The target is the sugar-non-specific nuclease inhibitor NuiA-like protein from Pontibacter.

Target sequence: MDKALLQQELEKAAEGLLFMSETDAPLQFYYHETATAEPVDEELIATLAGKTAGKEVVTEDLTHFFRNMTNPHPDAGEEMLANAGKFQKLVATLQEHLTEVTVYKIQEQATKVLILGKTASGAIAGYETLVVET

Starting minibinder: MTRLERLEAKLERLARQAAEVEAFIKANAGRLSEKERGDLYWKAAFYANMHEDTYQEWLRVRRRVAAGLEQ

Predicted complex (target, then binder):
């Protein structure tokens, strides 16, 4: 799948959705083209996030990261349940088009979060978002 | 503060925040709309989930401190 088609599918899945933390943030399409397949390590992730090397990078399982969005309390209203369905589809879309999808959290004052997998061509793609915890 | 101390303080804060939301729901059960109740249950779950994540981080940091890899 080429970049343009992938971007269309991922942006469609994220349309109108906000990742909810202490603030809400959109899920922005992310793509990193590389001439060769690169191993995904802490140094690469820090570079992709625009941070200096040596920042702590914490990983999280994809479904665990989204659990508050995809699995709302059963007494949630209709809007929350419909929103959960959209997040479930977003997670499925990532897993359909990408391999090894992992959530990378770069912890600073506001945590930058990269939700990244590998395309068939070896590029790195997914979403970026922001999580605020005080 | 040490990193462990910051995590411990965060655990106490998150537990308090979850308890405050739950107490508010209980005190106002007859007056909350379906949307309001759903939003509050989501918020309580958010704090509880963040507490669990912070607890796992605390465990990791405690292990590193015990091993001499962190202060």
């Amino acid at each position: 799948m080429d970049k343009a088609l992938l971007q269309q599918e991922l942006e469609k899945a994220a349309e109108g959705l906000l990742f909810m933390s202490e603030t809400d943030a959109p899920l922005q399409f992310y793509y990193h083209e590389t001439a060769t397949a690169e191993p995904v390590d802490e140094e690469l992730i820090a570079t992709l996030a625009g941070k200096t090397a040596g920042k702590e990078v914490v990983t999280e399982d994809l479904t665990h990261f989204f659990r508050n969005m995809t699995n709302p309390h059963p007494d949630a209203g209709e809007e929350m349940l419909a929103n959960a369905g959209k997040f479930q589809k977003l997670v499925a879309t990532l897993q359909e088009h990408l391999t090894e999808v992992t959530v990378y959290k770069i912890q600073e004052q506001a945590t930058k979060v990269l939700i990244l997998g590998k395309t068939a061509s070896g590029a790195i793609a997914g979403y970026e978002t922001l999580v605020v915890e005080t | 503060m040490t990193r462990l101390e910051r995590l411990e303080a965060k655990l106490e804060r998150l537990a308090r925040q979850a308890a405050e939301v739950e107490a508010f729901i209980k005190a106002n059960a007859g007056r909350l709309s379906e949307k309001e109740r759903g939003d509050l249950y989501w918020k309580a779950a958010f704090y509880a989930n963040m507490h669990e994540d912070t607890y796992q981080e605390w465990l990791r940091v405690r292990r590193r401190v015990a091993a001499g890899l962190e202060q």

All structures and outcomes below are computed predictions, and no binding has been measured.

The first mutant is E34->V + R60->Q, in the binder's second helix. The starting design, the initial reference, has no reliable placement on the target, so neither residue has assignable contacts. With these replacements, predicted binding goes down. The mutant is also unplaced, leaving the decline unexplained.

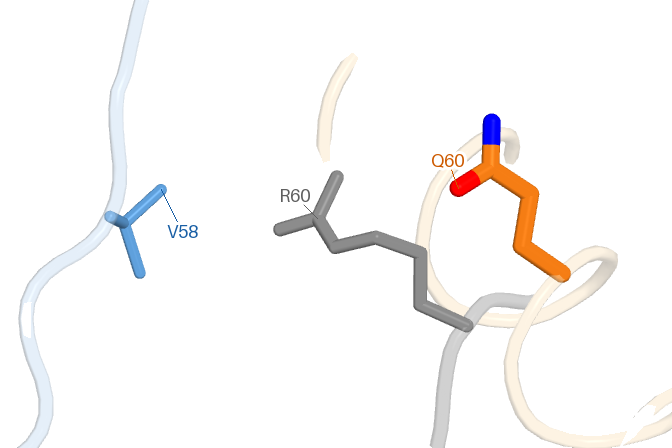
R60->Q near target V58, with the old side chain gray, the new one orange and target residues blue. Throughout, dashed lines are the polar contacts of just the one model drawn; the text goes by what most predictions agree on, which may be fewer bonds.

The starting design is next modified through E34->K alone, and its predicted affinity rises. The binder now adopts a defined pose in which K34 lies against target D75 and forms a salt bridge. Reversing the charge probably turns repulsion into attraction. This mutant becomes the reference.

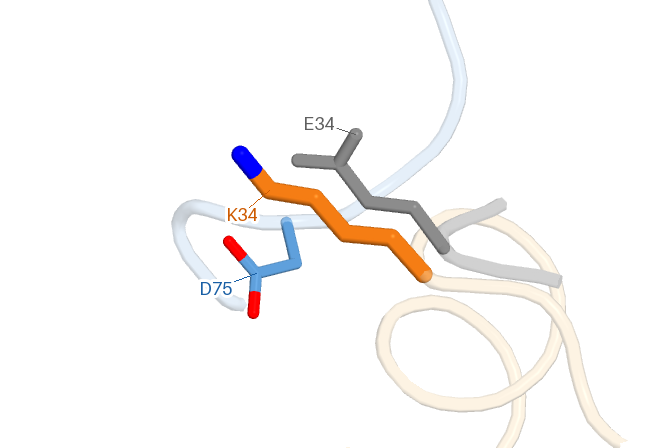
E34->K beside target D75, with the old binder superimposed on the new pose.

K10->R + D39->E alters a lysine paired with target E133 and an aspartate that touches target M80 and hydrogen-bonds to the G77 backbone. Introducing both is expected to raise binding, and they are carried forward. R10 forms a salt bridge with target E22, rests on E133 and bonds to the T134 backbone, while E39 keeps the aspartate's contacts and adds target A76. Greater reach may help at either site.

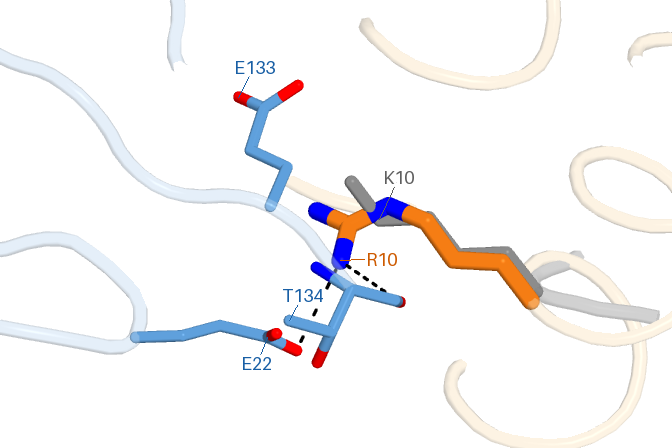
K10->R with target E22, E133 and T134.

Q56->H changes a second-helix residue with no persistent target contact. In the prediction, this mutant looks neutral, and the reference stands. Histidine finds no partner either, which probably explains the indifference.

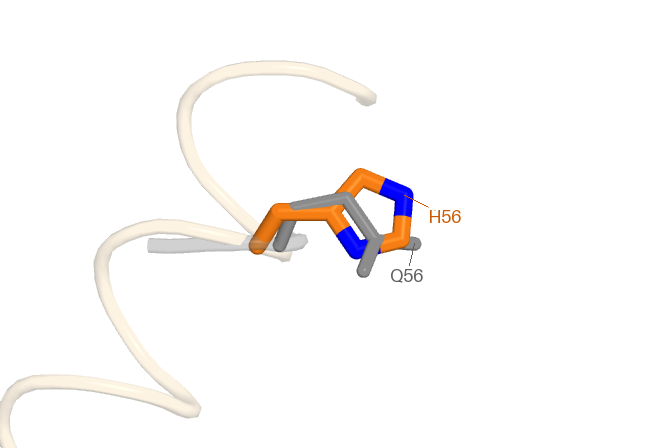
Q56->H, with no target residue near enough to draw.

Next is A45->V, where the binder grazes target N68. Computed affinity improves, and valine is retained. It still only grazes N68, although binder R64 now leans on target E56. The local contacts do not explain the gain.

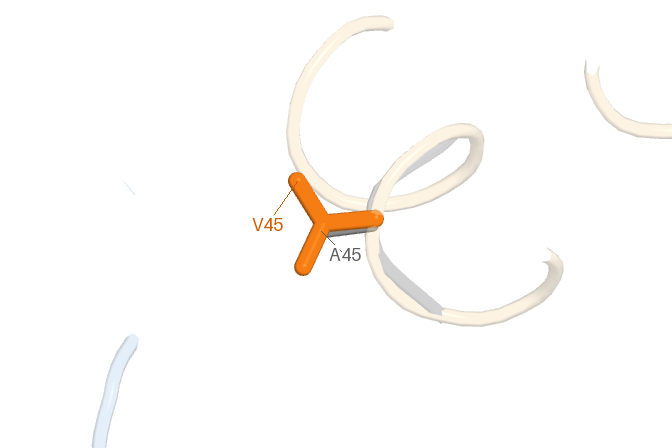
A45->V, shown without target residues.

R13->Q + G38->A + N49->M + R64->S spans both helices. In the reference, R13 bonds to target E22 and T134, G38 skims target H73 and D75, N49 hydrogen-bonds to target R67 and N68, and R64 pairs with target E56. Modelled engagement fades sharply, and the mutant is dropped. No reliable pose remains, plausibly because several polar anchors disappear together.

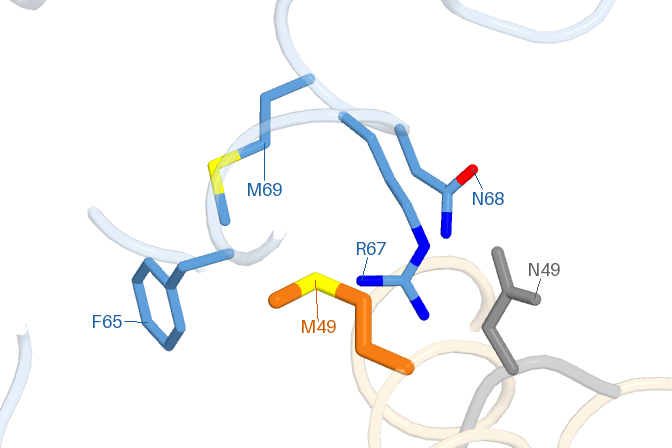
N49->M with target F65, R67, N68 and M69.

F46->Y adds a hydroxyl to a ring lying against target M20, S21 and N68. If this replacement is made, predicted binding goes down steeply, so the reference keeps phenylalanine. The tyrosine contacts target S21, E22 and N68, and the pose shifts. Binder Y41 and D53 gain contacts with target D75 and H64, but binder K34 and K35 lose target D75 and G77. Accommodating the hydroxyl in this background appears to cost the K34 salt bridge.

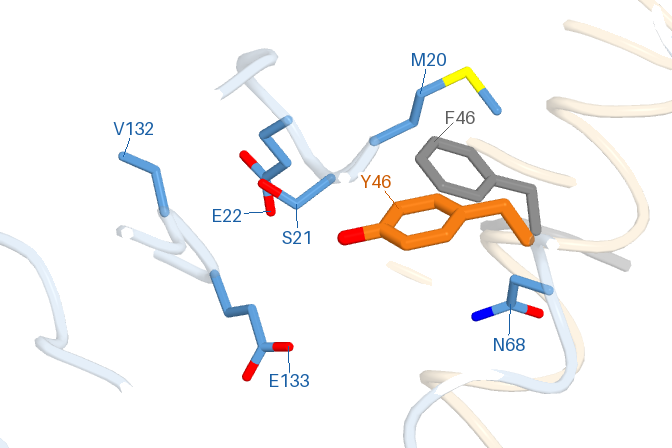
F46->Y with target M20, S21, E22, N68, V132 and E133.

In R10->A + L14->W + K35->M + E39->L, the original R10 engages target E22 and E133, L14 brushes E22, and K35 and E39 cover target A76, G77 and M80. Predicted affinity falls greatly, and the set is discarded. The binder can no longer be placed with confidence, suggesting that hydrophobic side chains substitute poorly for these charged ones, though no single replacement can be blamed.

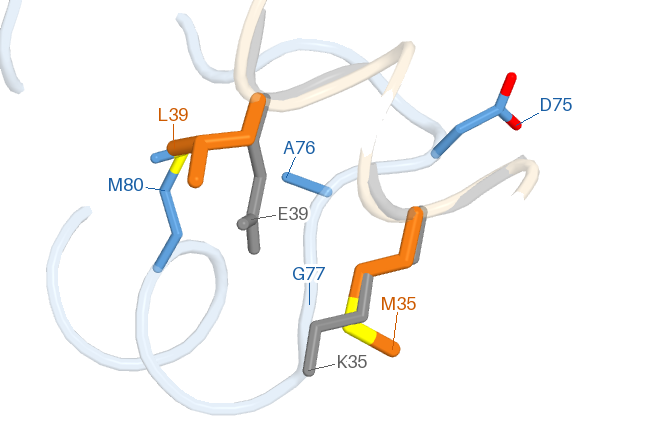
E39->L and K35->M, superimposed on the reference pose, with target D75, A76, G77 and M80.

E57->R reverses a binder charge that sits against target Q107 and near the similarly charged E133. Introducing it is predicted to lower binding, and it is not kept. R57 retains Q107, bonds to the target E108 backbone and pairs with E133. However, binder R64 loses target E56, and binder E39 loses its bond to target G77. These distant losses may outweigh the local gain.

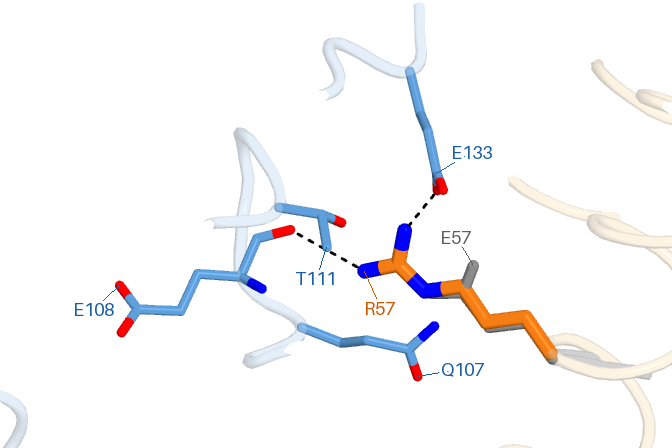
E57->R with target Q107, E108, T111 and E133.

R10->Y + N49->E + E57->H + R64->Y replaces the arginines paired with target E22 and E56, the asparagine bonded to target R67 and N68, and the glutamate on target Q107. The mutant looks like a large step backward in predicted binding, leaving the reference unchanged. It has no dependable pose, perhaps because removing positive charge suits this acidic surface poorly.

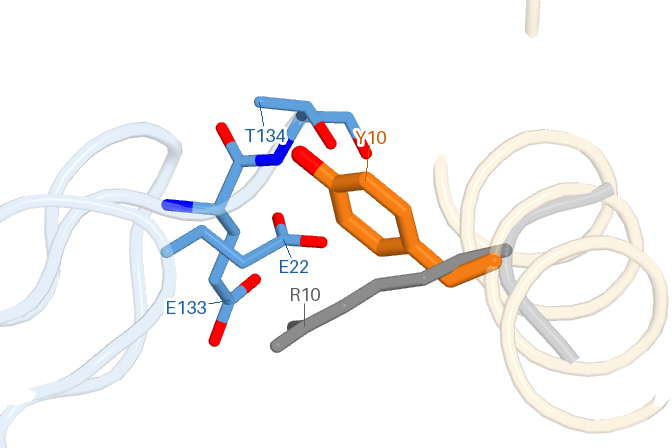
R10->Y, superimposed on the reference pose, with target E22, E133 and T134.

Next is L14->Y + M50->K, at two hydrophobic residues touching target E22, the leucine only lightly. Computed affinity improves, giving a new reference. Y14 hydrogen-bonds to E22, K50 forms a salt bridge with target E133, and binder R10 gains a bond to the E133 backbone. Binder E57 no longer crowds that carboxylate. Polar partners probably suit this acidic patch better, although the two contributions cannot be separated.

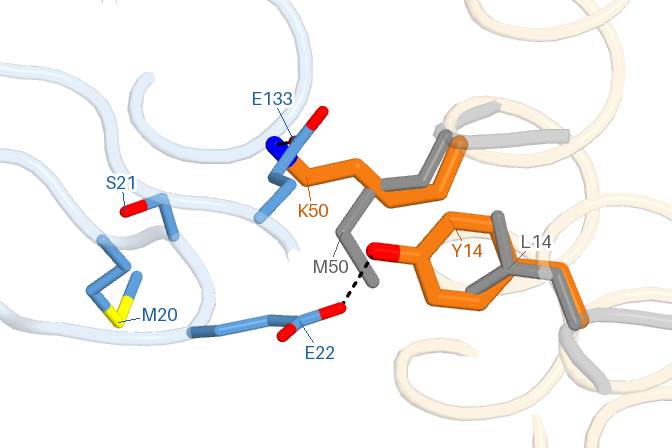
M50->K and L14->Y with target M20, S21, E22 and E133.

R13->L + K34->N changes the residues that form salt bridges with target E22 and D75, with R13 also bonding to the target T134 backbone. Predicted engagement weakens greatly, and neither replacement is kept. No credible pose survives, consistent with the loss of charged anchors on both helices.

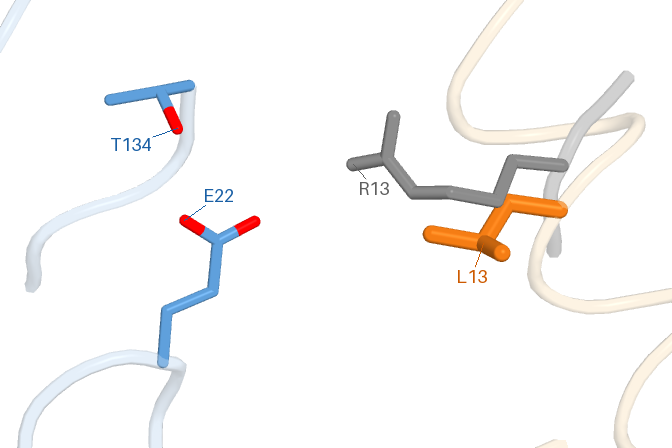
R13->L with target E22 and T134.

In K43->L + F46->Y + H51->N + E70->K, binder K43 and H51 have no lasting contacts, F46 rests on target N68, and E70 lies near the like charge of target E56. With these replacements, predicted binding goes up, and all enter the reference. Y46 contacts target M20 and N68, while the other new residues have no steady partner. Relief of repulsion at E56 may contribute. Tyrosine was costly on its own earlier, so its effect seems to depend on the surrounding sequence.

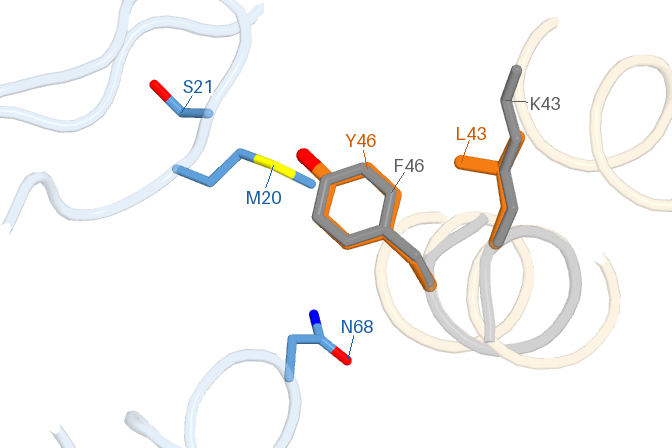
F46->Y and K43->L with target M20, S21 and N68.

The binder is then modified through R13->Y + G38->A, at the arginine holding target E22 and T134 and the glycine skimming target H73 and D75. Its modelled affinity falls steeply, and the reference stands. Y13 hardly reaches E22, while A38 presses against H73 and D75. The lost salt bridge, crowding by the new methyl group, or both could be responsible.

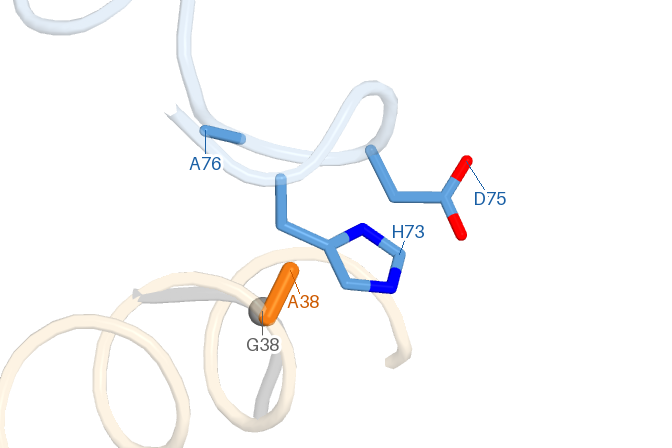
G38->A with target H73, D75 and A76.

R3->W replaces a first-helix arginine paired with target E56. Introducing it is expected to lower binding, so R3 stays. Tryptophan only brushes target Q107, and a new hydrogen bond from binder Y14 to target E133 apparently fails to compensate for the salt bridge.

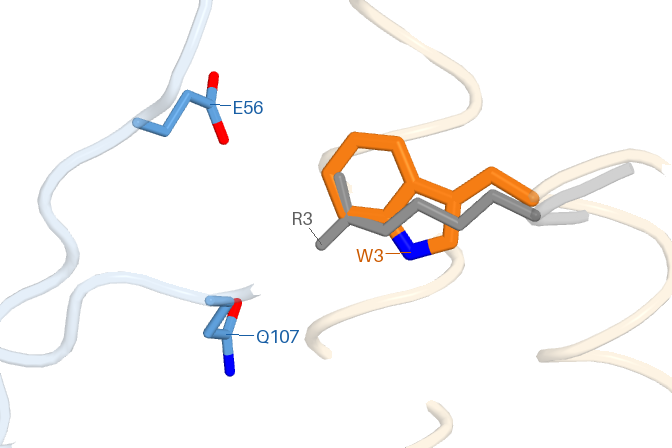
R3->W with target E56 and Q107.

R10->K + G38->M alters the arginine bonded to target E133 and T134 and the glycine beside target H73 and D75. In the prediction, this mutant looks like a major setback and is not adopted. Its placement becomes uncertain. An earlier reference held a pose with K10, so methionine's bulk is a plausible cause, though it is not tested alone.

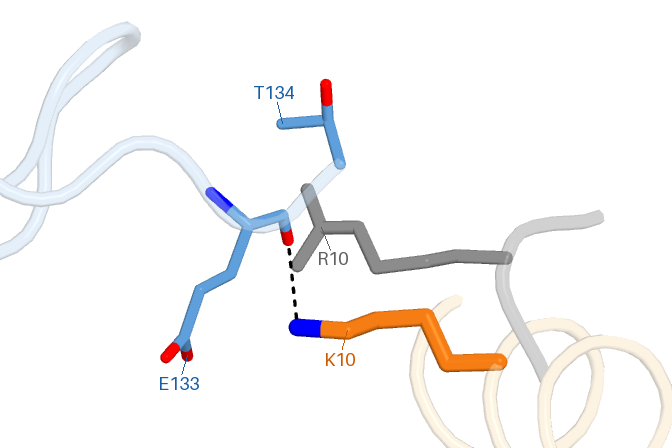
R10->K with target E133 and T134.

Next is Y46->I + E57->G, at residues resting on target M20 and N68 and on target Q107, respectively. Computed affinity worsens, and the reference is retained. I46 keeps only N68, and G57 has no stable contact. Binder W42 also loses M20 and its bond to the N68 backbone, and binder Y14 loses its bond to target E22. Smaller side chains may loosen the packing, and glycine may weaken the helix.

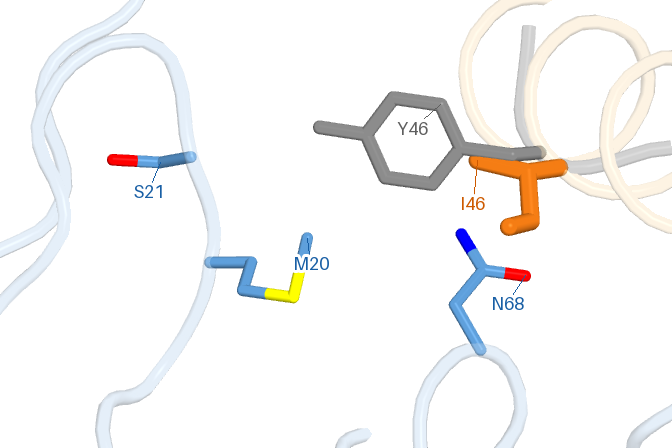
Y46->I with target M20, S21 and N68.

The best design overall carries K10->R + L14->Y + E34->K + D39->E + K43->L + A45->V + F46->Y + M50->K + H51->N + E70->K. It has a confidently modelled interface and is predicted to bind far better than the start.

Final sequence: MTRLERLEARLERYARQAAEVEAFIKANAGRLSKKERGELYWLAVYYANKNEDTYQEWLRVRRRVAAGLKQ

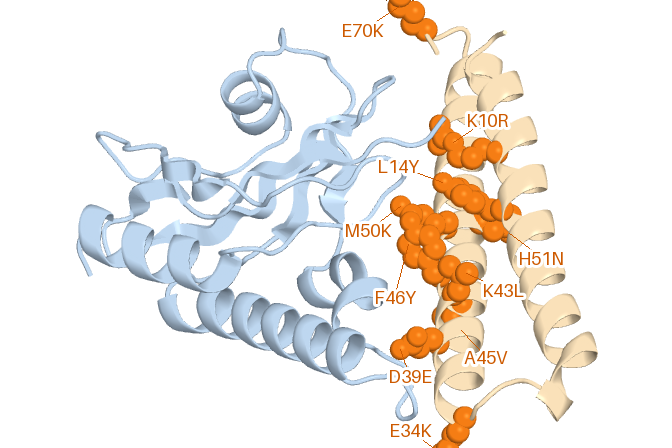
The final complex, with the target pale blue, the binder pale orange and side chains that differ from the start as orange spheres.

The predictions favor a binder that meets the target's acidic loops with positive charges and hydrogen-bond donors: R3 at target E56, R10 and K50 at target E133, R13 and Y14 at target E22, and K34 at target D75. Single replacements support K34 and R3 most directly. Aromatic residues supply the central packing, with binder Y41 on target H73, W42 on target M20, P72 and M80, and Y46 on target M20 and N68, while valine is preferred to alanine at binder position 45. Polar side chains complete the interface, with binder E39 at target G77, N49 and D53 at target R67, and E57 and R60 at target Q107.

The predictions disfavor trading the salt bridges for neutral or hydrophobic side chains. Glycine is the safer choice at binder position 38, although larger residues appear there only in combinations. Tyrosine at position 46 needs checking in each background, and a new salt bridge, as from R57, may not pay when established contacts are lost elsewhere.